# Designing a nanobody against a carboxymuconolactone decarboxylase-like protein

The target is a bacterial carboxymuconolactone decarboxylase-like domain-containing protein.

Target sequence: MQRFTEAVEAQGLERSLVELVKIRASQVNGCAYCIDMHVLDAEAYGESHQRMHALAAWRETPFFTARERAALAYAEAATRLDHDEIDATLAVAQDHFTEDELVRLAWVVAMINTWNRVAISARATPGHHTPRARS

Starting nanobody, numbered sequentially along the chain: QVQLQESGGGLVQAGGSLRLSCAASGITGRIVLMAWYRQTPGKQRERIAIITKRGKIRYVDSVKGRFTISRDDAKNTMYLQMNSLIPEDTAVYYCNLYLEDGGYIVSFWGRGTQVTVSS

Modelled complex:
């Protein structure tokens, strides 16, 4: 799973975007373990505290690009598995992502949702993650 | 004020055809997706056809091959051509529209039009 996750992420989406999507999906699912991990990873990649703290209310801020907003909207819809909203958010995302990028984004969202479910079910305790060195 | 007006419903015999129209007015953003739904008494609304702004079309299996969704962007109007109608197609048909403005995606609904297919 982790090796597959790394291969998918290495294939063309910017790391900043991937971490924002993972944090947002984890917030929607209420996964403290995954929020802790991906906030620390995002910080290690240089993500600002302002953007991370505002992420739960991203629609109300000017802090995110149109591409980031499209990915976040999709991530929320796909996390809730709202079929109608998935179609609407993908229609917007087609203006900001290539078809290959949309496939990768869908896998990122699916994989973080998998980890959210595992971590919640296992009652995983946050606070022990050490981010890898920024490249 | 965004308003959606369906028209073209009515009574038709099994095997017949109808063409539904949905005219949109008051559009203040960008149309990203339009859809047709239907609802029979006692059931939840079912989305039966969609068309995205890029022209991507999908149907549920129960109408595929019989119904055709289309749009006229100049008129902000969507259509549903319904052929080979069967009594099970009897329902209220609703137009649905998604707009995007400033990263917000908001949907709007028409009031519905009745389609009745007699056997």
């Amino acid at each position: 799973m982790q090796r597959f996750t790394e291969a998918v992420e290495a294939q063309g989406l910017e790391r900043s975007l991937v971490e924002l999507v993972k944090i947002r999906a984890s917030q929607v699912n209420g996964c403290a373990y995954c929020i802790d991990m991906h906030v620390l990873d995002a910080e290690a990649y240089g993500e600002s505290h302002q953007r991370m703290h505002a992420l739960a209310a991203w629609r109300e801020t000017p802090f995110f690009t149109a591409r980031e907003r499209a990915a976040l909207a999709y991530a929320e819809a796909a996390t809730r598995l709202d079929h109608d909203e998935i179609d609407a958010t993908l229609a917007v995302a087609q203006d900001h992502f290539t078809e290959d990028e949309l496939v990768r984004l869908a896998w990122v969202v699916a994989m973080i949702n998998t980890w959210n479910r595992v971590a919640i079910s296992a009652r995983a305790t946050p606070g022990h993650h050490t981010p890898r060195a920024r490249s | 004020q965004v308003q959606l007006q369906e028209s073209g419903g009515g009574l038709v015999q099994a095997g017949g055809s109808l063409r539904l129209s949905c005219a949109a007015s008051g559009i203040t953003g960008r149309i990203v997706l339009m859809a047709w739904y239907r609802q029979t008494p006692g059931k939840q609304r079912e989305r039966i056809a969609i068309i995205t702004k890029r022209g991507k079309i999908r149907y549920v299996d129960s109408v595929k091959g019989r119904f055709t969704i289309s749009r006229d962007d100049a008129k902000n109007t969507m259509y549903l051509q319904m052929n080979s109608l069967i009594p099970e197609d009897t329902a209220v048909y609703y137009c649905n529209l998604y707009l995007e403005d400033g990263g917000y995606i908001v949907s709007f609904w028409g009031r519905g039009t009745q389609v009745t297919v007699s056997s």

All structures and binding outcomes here come from computation, not measurement.

## CDR2 and the target's Asp87

Step 1. Arg58, in the binder's CDR2, forms a salt bridge with Asp87 on a target helix. What does R58K do to the starting design, our first baseline?

Result: Predicted affinity is about the same. Lys58 keeps the salt bridge, so either positively charged side chain seems to serve. The baseline retains Arg58.

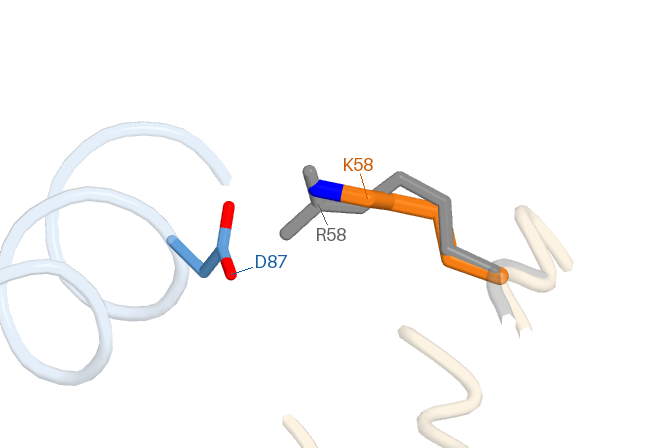
R58K beside target Asp87, with the old side chain in gray, the new one in orange and target residues in blue. Here and below, any dashes link polar atoms that lie close in one sampled model; some don't hold up in repeat predictions, and the text doesn't count them.

Step 2. Ile50, also in CDR2, rests against the same target Asp87. How does I50R compare with the baseline?

Result: Predicted affinity rises, and I50R joins the baseline. Arg50 keeps the packing and adds a salt bridge to Asp87, while the binder's Arg58 loses its own. A polar side chain is probably a better neighbour for this carboxylate than a hydrocarbon.

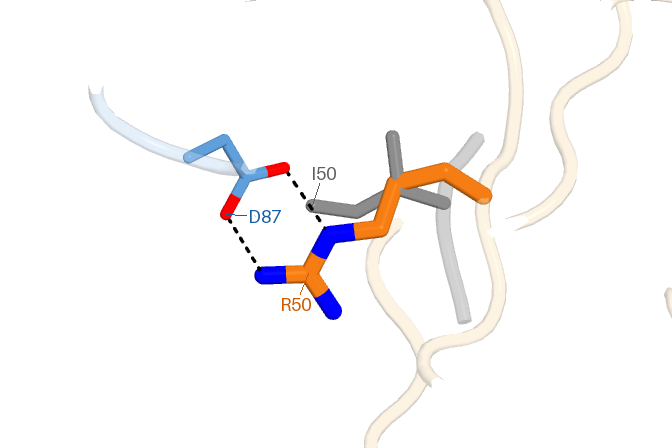
I50R next to the target's Asp87.

Step 3. The binder's Arg50 now both touches and pairs with target Asp87. What happens with R50H?

Result: Predicted affinity holds steady, and Arg50 stays. His50 packs against Asp87 without a salt bridge, and the binder's framework Tyr37 gains packing against target Asp84. This suggests that polar contact at position 50 can suffice without a full charge pair.

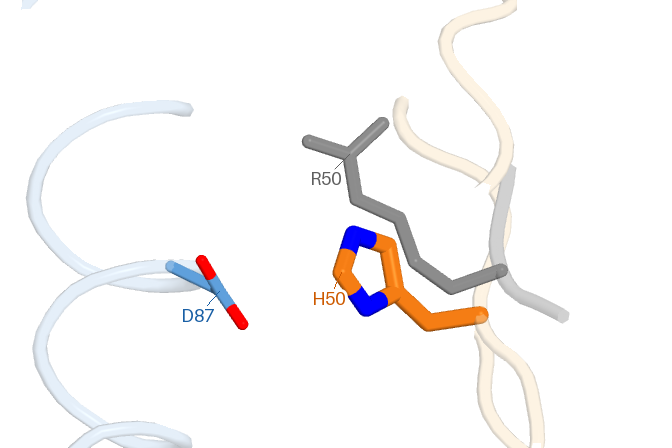
R50H with target Asp87.

## Along the target helix from Ala88 to Asp95

Step 4. Ile105, in CDR3, lies against the target's Ala88 and Thr89. What is the effect of I105K?

Result: Predicted affinity falls sharply, so the mutation is dropped. The variant cannot be placed reliably on the target, leaving its contacts unknown. A likely cause is the cost of burying a charge against a largely nonpolar patch.

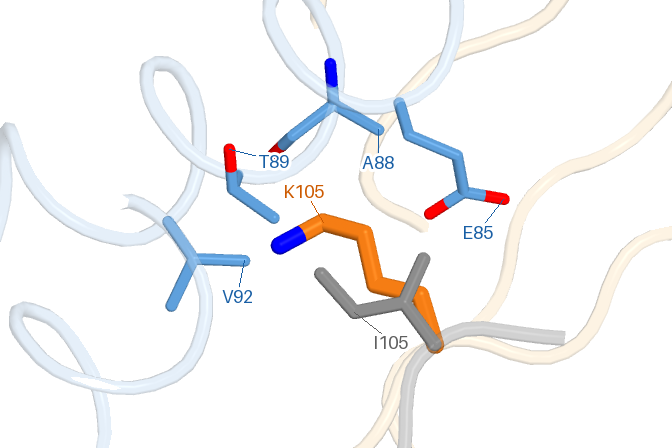
I105K laid onto the baseline's pose, near target Glu85, Ala88, Thr89 and Val92.

Step 5. Lys53, in CDR2, makes a salt bridge to target Asp95. How does the design respond to K53Y?

Result: Predicted affinity is essentially unchanged, and the baseline keeps Lys53. Tyr53 reaches Asp95 through a hydrogen bond instead. The charge may be dispensable because the binder's Arg30 and Arg54 also pair with that aspartate.

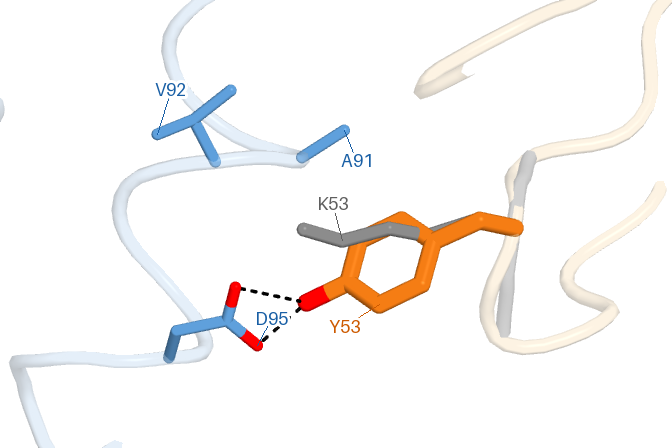
K53Y among the target's Ala91, Val92 and Asp95.

Step 6. The binder's Arg54 lies against target Gln94, hydrogen-bonds to its backbone and forms a salt bridge with Asp95. What follows from R54V?

Result: This mutation is expected to reduce affinity and is not kept. Val54 only grazes Gln94, and a new hydrogen bond from binder Lys53 to the backbone of target Ala91 does not compensate. Valine presumably lacks the reach and the polar groups to replace arginine here.

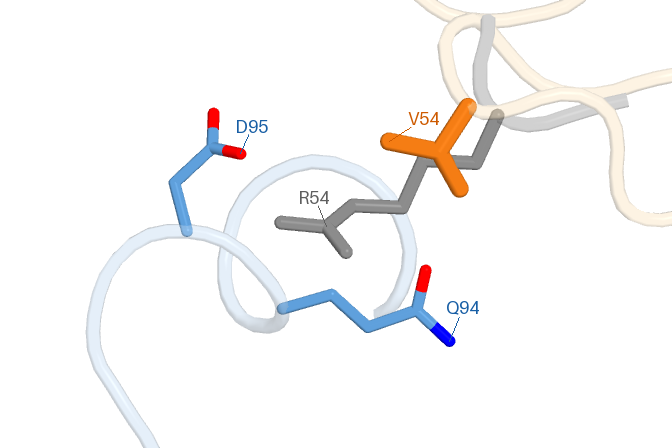
R54V alongside target Gln94 and Asp95.

## CDR3 beside the target's Arg59, Glu60 and Arg69

Step 7. Tyr104, in CDR3, packs against Arg59 and Glu60 in a target loop and hydrogen-bonds to Glu60. What does Y104F, which removes the hydroxyl, do?

Result: There is little change in predicted affinity, and Tyr104 remains. Phe104 still lies against Arg59 but loses the contacts with Glu60. The ring appears to matter more than the hydroxyl.

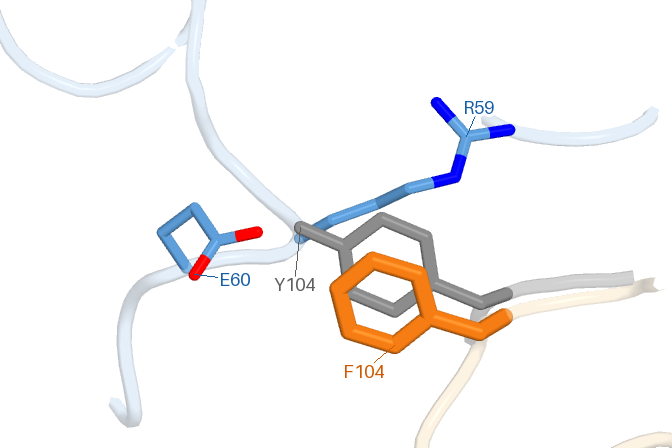
Y104F at the target's Arg59 and Glu60.

Step 8. Gly102, in CDR3, hydrogen-bonds through its backbone to target Arg69. How does G102R fare?

Result: Predicted affinity is higher, and G102R is carried forward with I50R. Arg102 makes the same backbone hydrogen bond and no new contact, so the contacts do not explain the gain. Replacing a flexible glycine might steady the loop.

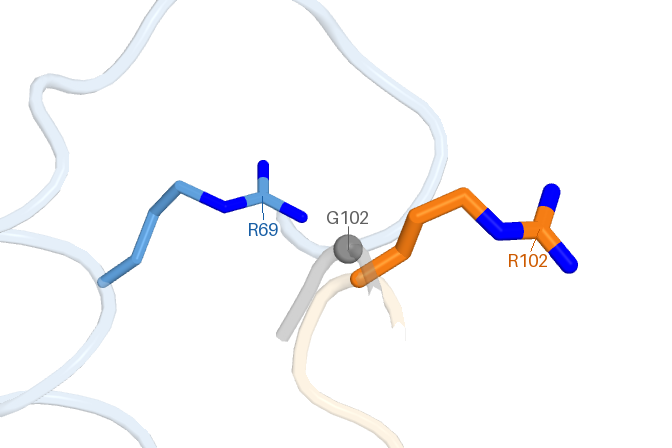
G102R near target Arg69.

## CDR1 and CDR3 across the helix and loop

Step 9. Leu33, in CDR1, sits against target Asp87. What happens when L33A shortens it?

Result: Predicted affinity falls steeply, and Leu33 is retained. Ala33 has no consistent contact with the target. Binder Tyr37 also loses its hydrogen bond to target Asp84, and binder Ile105 leaves target Thr89. Leucine's bulk may help seat the surrounding residues on the helix.

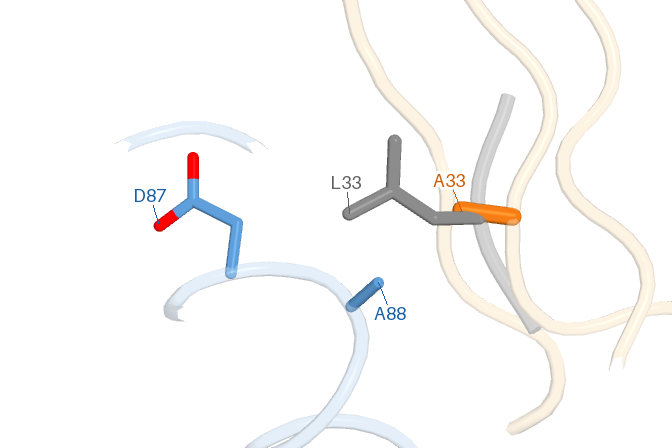
L33A facing the target's Asp87 and Ala88.

Step 10. Glu100, in CDR3, packs against target Val92. What does E100V bring?

Result: Predicted affinity is much lower, so Glu100 stays. Val100 scarcely reaches Val92, and binder Arg50 loses its packing against target Asp87. These modest changes hardly account for so large a fall; glutamate may support a CDR3 shape that the shorter, branched valine disturbs.

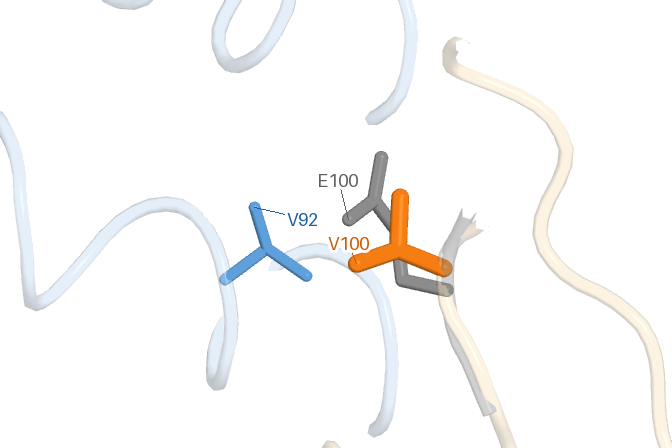
E100V next to target Val92.

Step 11. Val106, in CDR3, has no lasting contact with the target. Does V106E make a difference?

Result: Predicted affinity stays about level, and the baseline is unchanged. Glu106 makes no stable contact either, which probably explains why the added charge is tolerated.

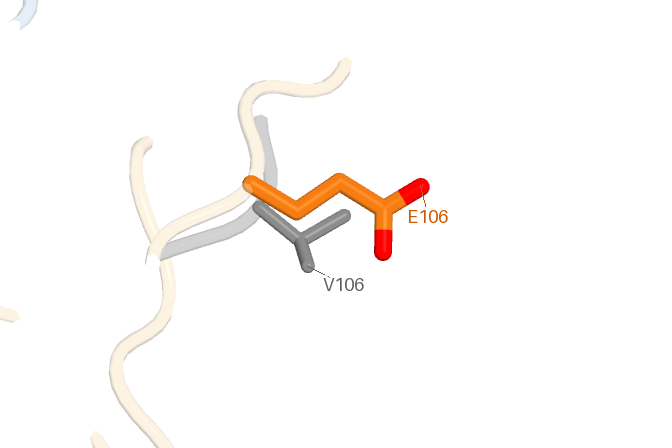
V106E, with no target residue close enough to be drawn.

Step 12. The binder's Tyr104 still lies against target Arg59 and Glu60, with its hydrogen bond to Glu60. How does Y104K compare?

Result: Predicted affinity falls, and the mutation is set aside. Lys104 touches Arg59 and forms a salt bridge with Glu60. However, binder Gly103 loses its backbone hydrogen bond to Arg59, and binder Ile105 shifts its packing from target Ala88 to Val92. Since phenylalanine is tolerated, an aromatic ring probably positions this stretch of CDR3 better than a flexible, charged chain.

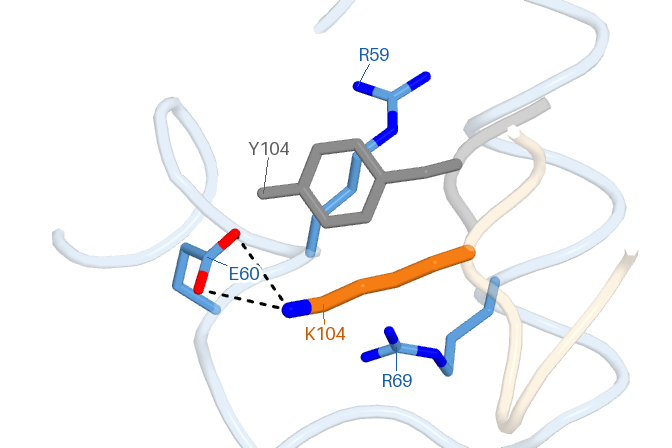
Y104K with the target's Arg59, Glu60 and Arg69.

Step 13. The binder's Leu33 packs against the negatively charged target Asp87. What is the outcome of L33R?

Result: The mutation is expected to reduce affinity greatly and is discarded. Arg33 does form a salt bridge with Asp87, but binder Arg50 stops packing against that aspartate. As with alanine, binder Tyr37 loses its bond to target Asp84 and binder Ile105 loses target Thr89. Position 33 seems to need leucine's size and nonpolar shape, for which a charge pair is no substitute.

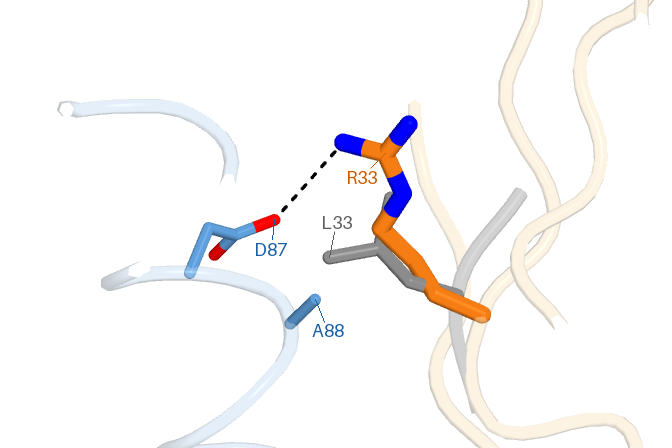
L33R beside target Asp87 and Ala88.

Step 14. The binder's Ile105 contacts target Ala88 and Thr89. What does the larger ring of I105F do there?

Result: I105F is expected to enhance affinity and enters the baseline. Phe105 keeps both contacts and extends to target Ala73, Glu85 and Val92. Packing also appears between binder Arg30 and target Val92, binder Leu33 and target Ala88, and binder Tyr98 and target Glu85, though binder Glu100 leaves Val92. The ring likely fills this largely nonpolar patch more fully than isoleucine, without the charge that lysine brings.

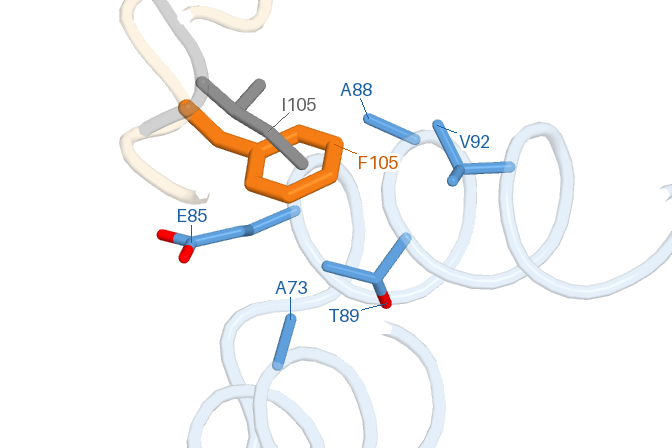
I105F among the target's Ala73, Glu85, Ala88, Thr89 and Val92.

Step 15. Gly103, in CDR3, makes a backbone hydrogen bond to target Arg59. What happens with G103L?

Result: Predicted affinity is far lower, and Gly103 is kept. No dependable binding pose emerges, so the cause is uncertain. Leucine may crowd the target loop, or CDR3 may need a backbone bend that glycine adopts more easily.

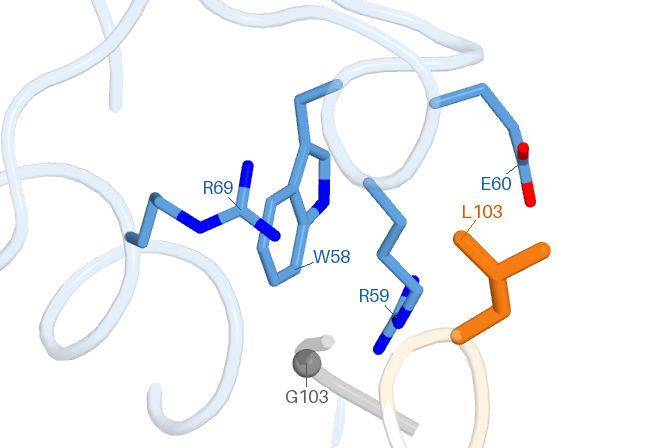
G103L laid onto the baseline's pose, near target Trp58, Arg59, Glu60 and Arg69.

## The whole interface

The best design combines I50R, G102R and I105F. Its predicted affinity is far higher than that of the starting nanobody, and its interface is modelled with confidence.

Its sequence is: QVQLQESGGGLVQAGGSLRLSCAASGITGRIVLMAWYRQTPGKQRERIARITKRGKIRYVDSVKGRFTISRDDAKNTMYLQMNSLIPEDTAVYYCNLYLEDRGYFVSFWGRGTQVTVSS

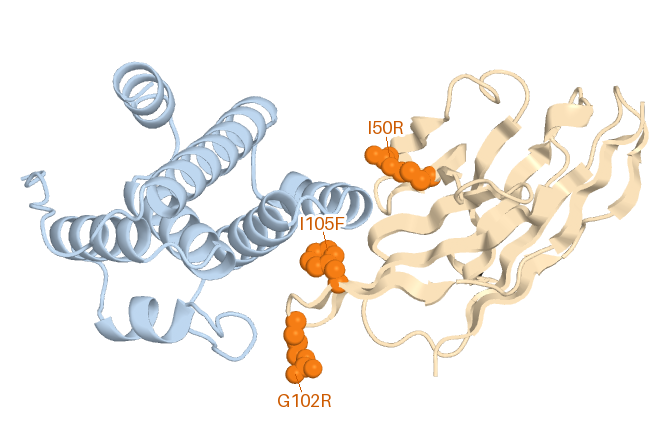
The final complex, with the target in pale blue, the binder in pale orange and the side chains that differ from the start as orange spheres.

## What this target wants from a binder

The predictions favor nonpolar packing on the target helix around Ala88, Thr89 and Val92. A large aromatic side chain suits binder position 105, and leucine suits position 33, at the edge of this patch beside Asp87. Binder Val32 and Tyr98 add packing and Thr52 rests on target Ala91, although none of these is varied here.

Around that patch, the predictions favor polar or positive partners for the target's aspartates. In the binder, Tyr37 and Arg47 meet Asp84, Arg47 and Arg50 meet Asp87, and Arg30 and Arg54 meet Asp95. Histidine does about as well as arginine at position 50, while position 54 appears to need a long, polar side chain. Binder positions 53, 58 and 106 tolerate the substitutions tried.

Beside the target's Arg59, Glu60 and Arg69, the favored CDR3 has arginine at 102, glycine at 103 and an aromatic ring at 104. Glutamate is preferred to valine at 100, even though it makes no steady target contact in the best design.

The predictions argue against lysine at binder positions 104 and 105, alanine or arginine at 33, valine at 54 or 100, and leucine at 103. A new salt bridge alone is a poor guide: those formed at 33 and 104 come with lost contacts nearby and lower predicted affinity.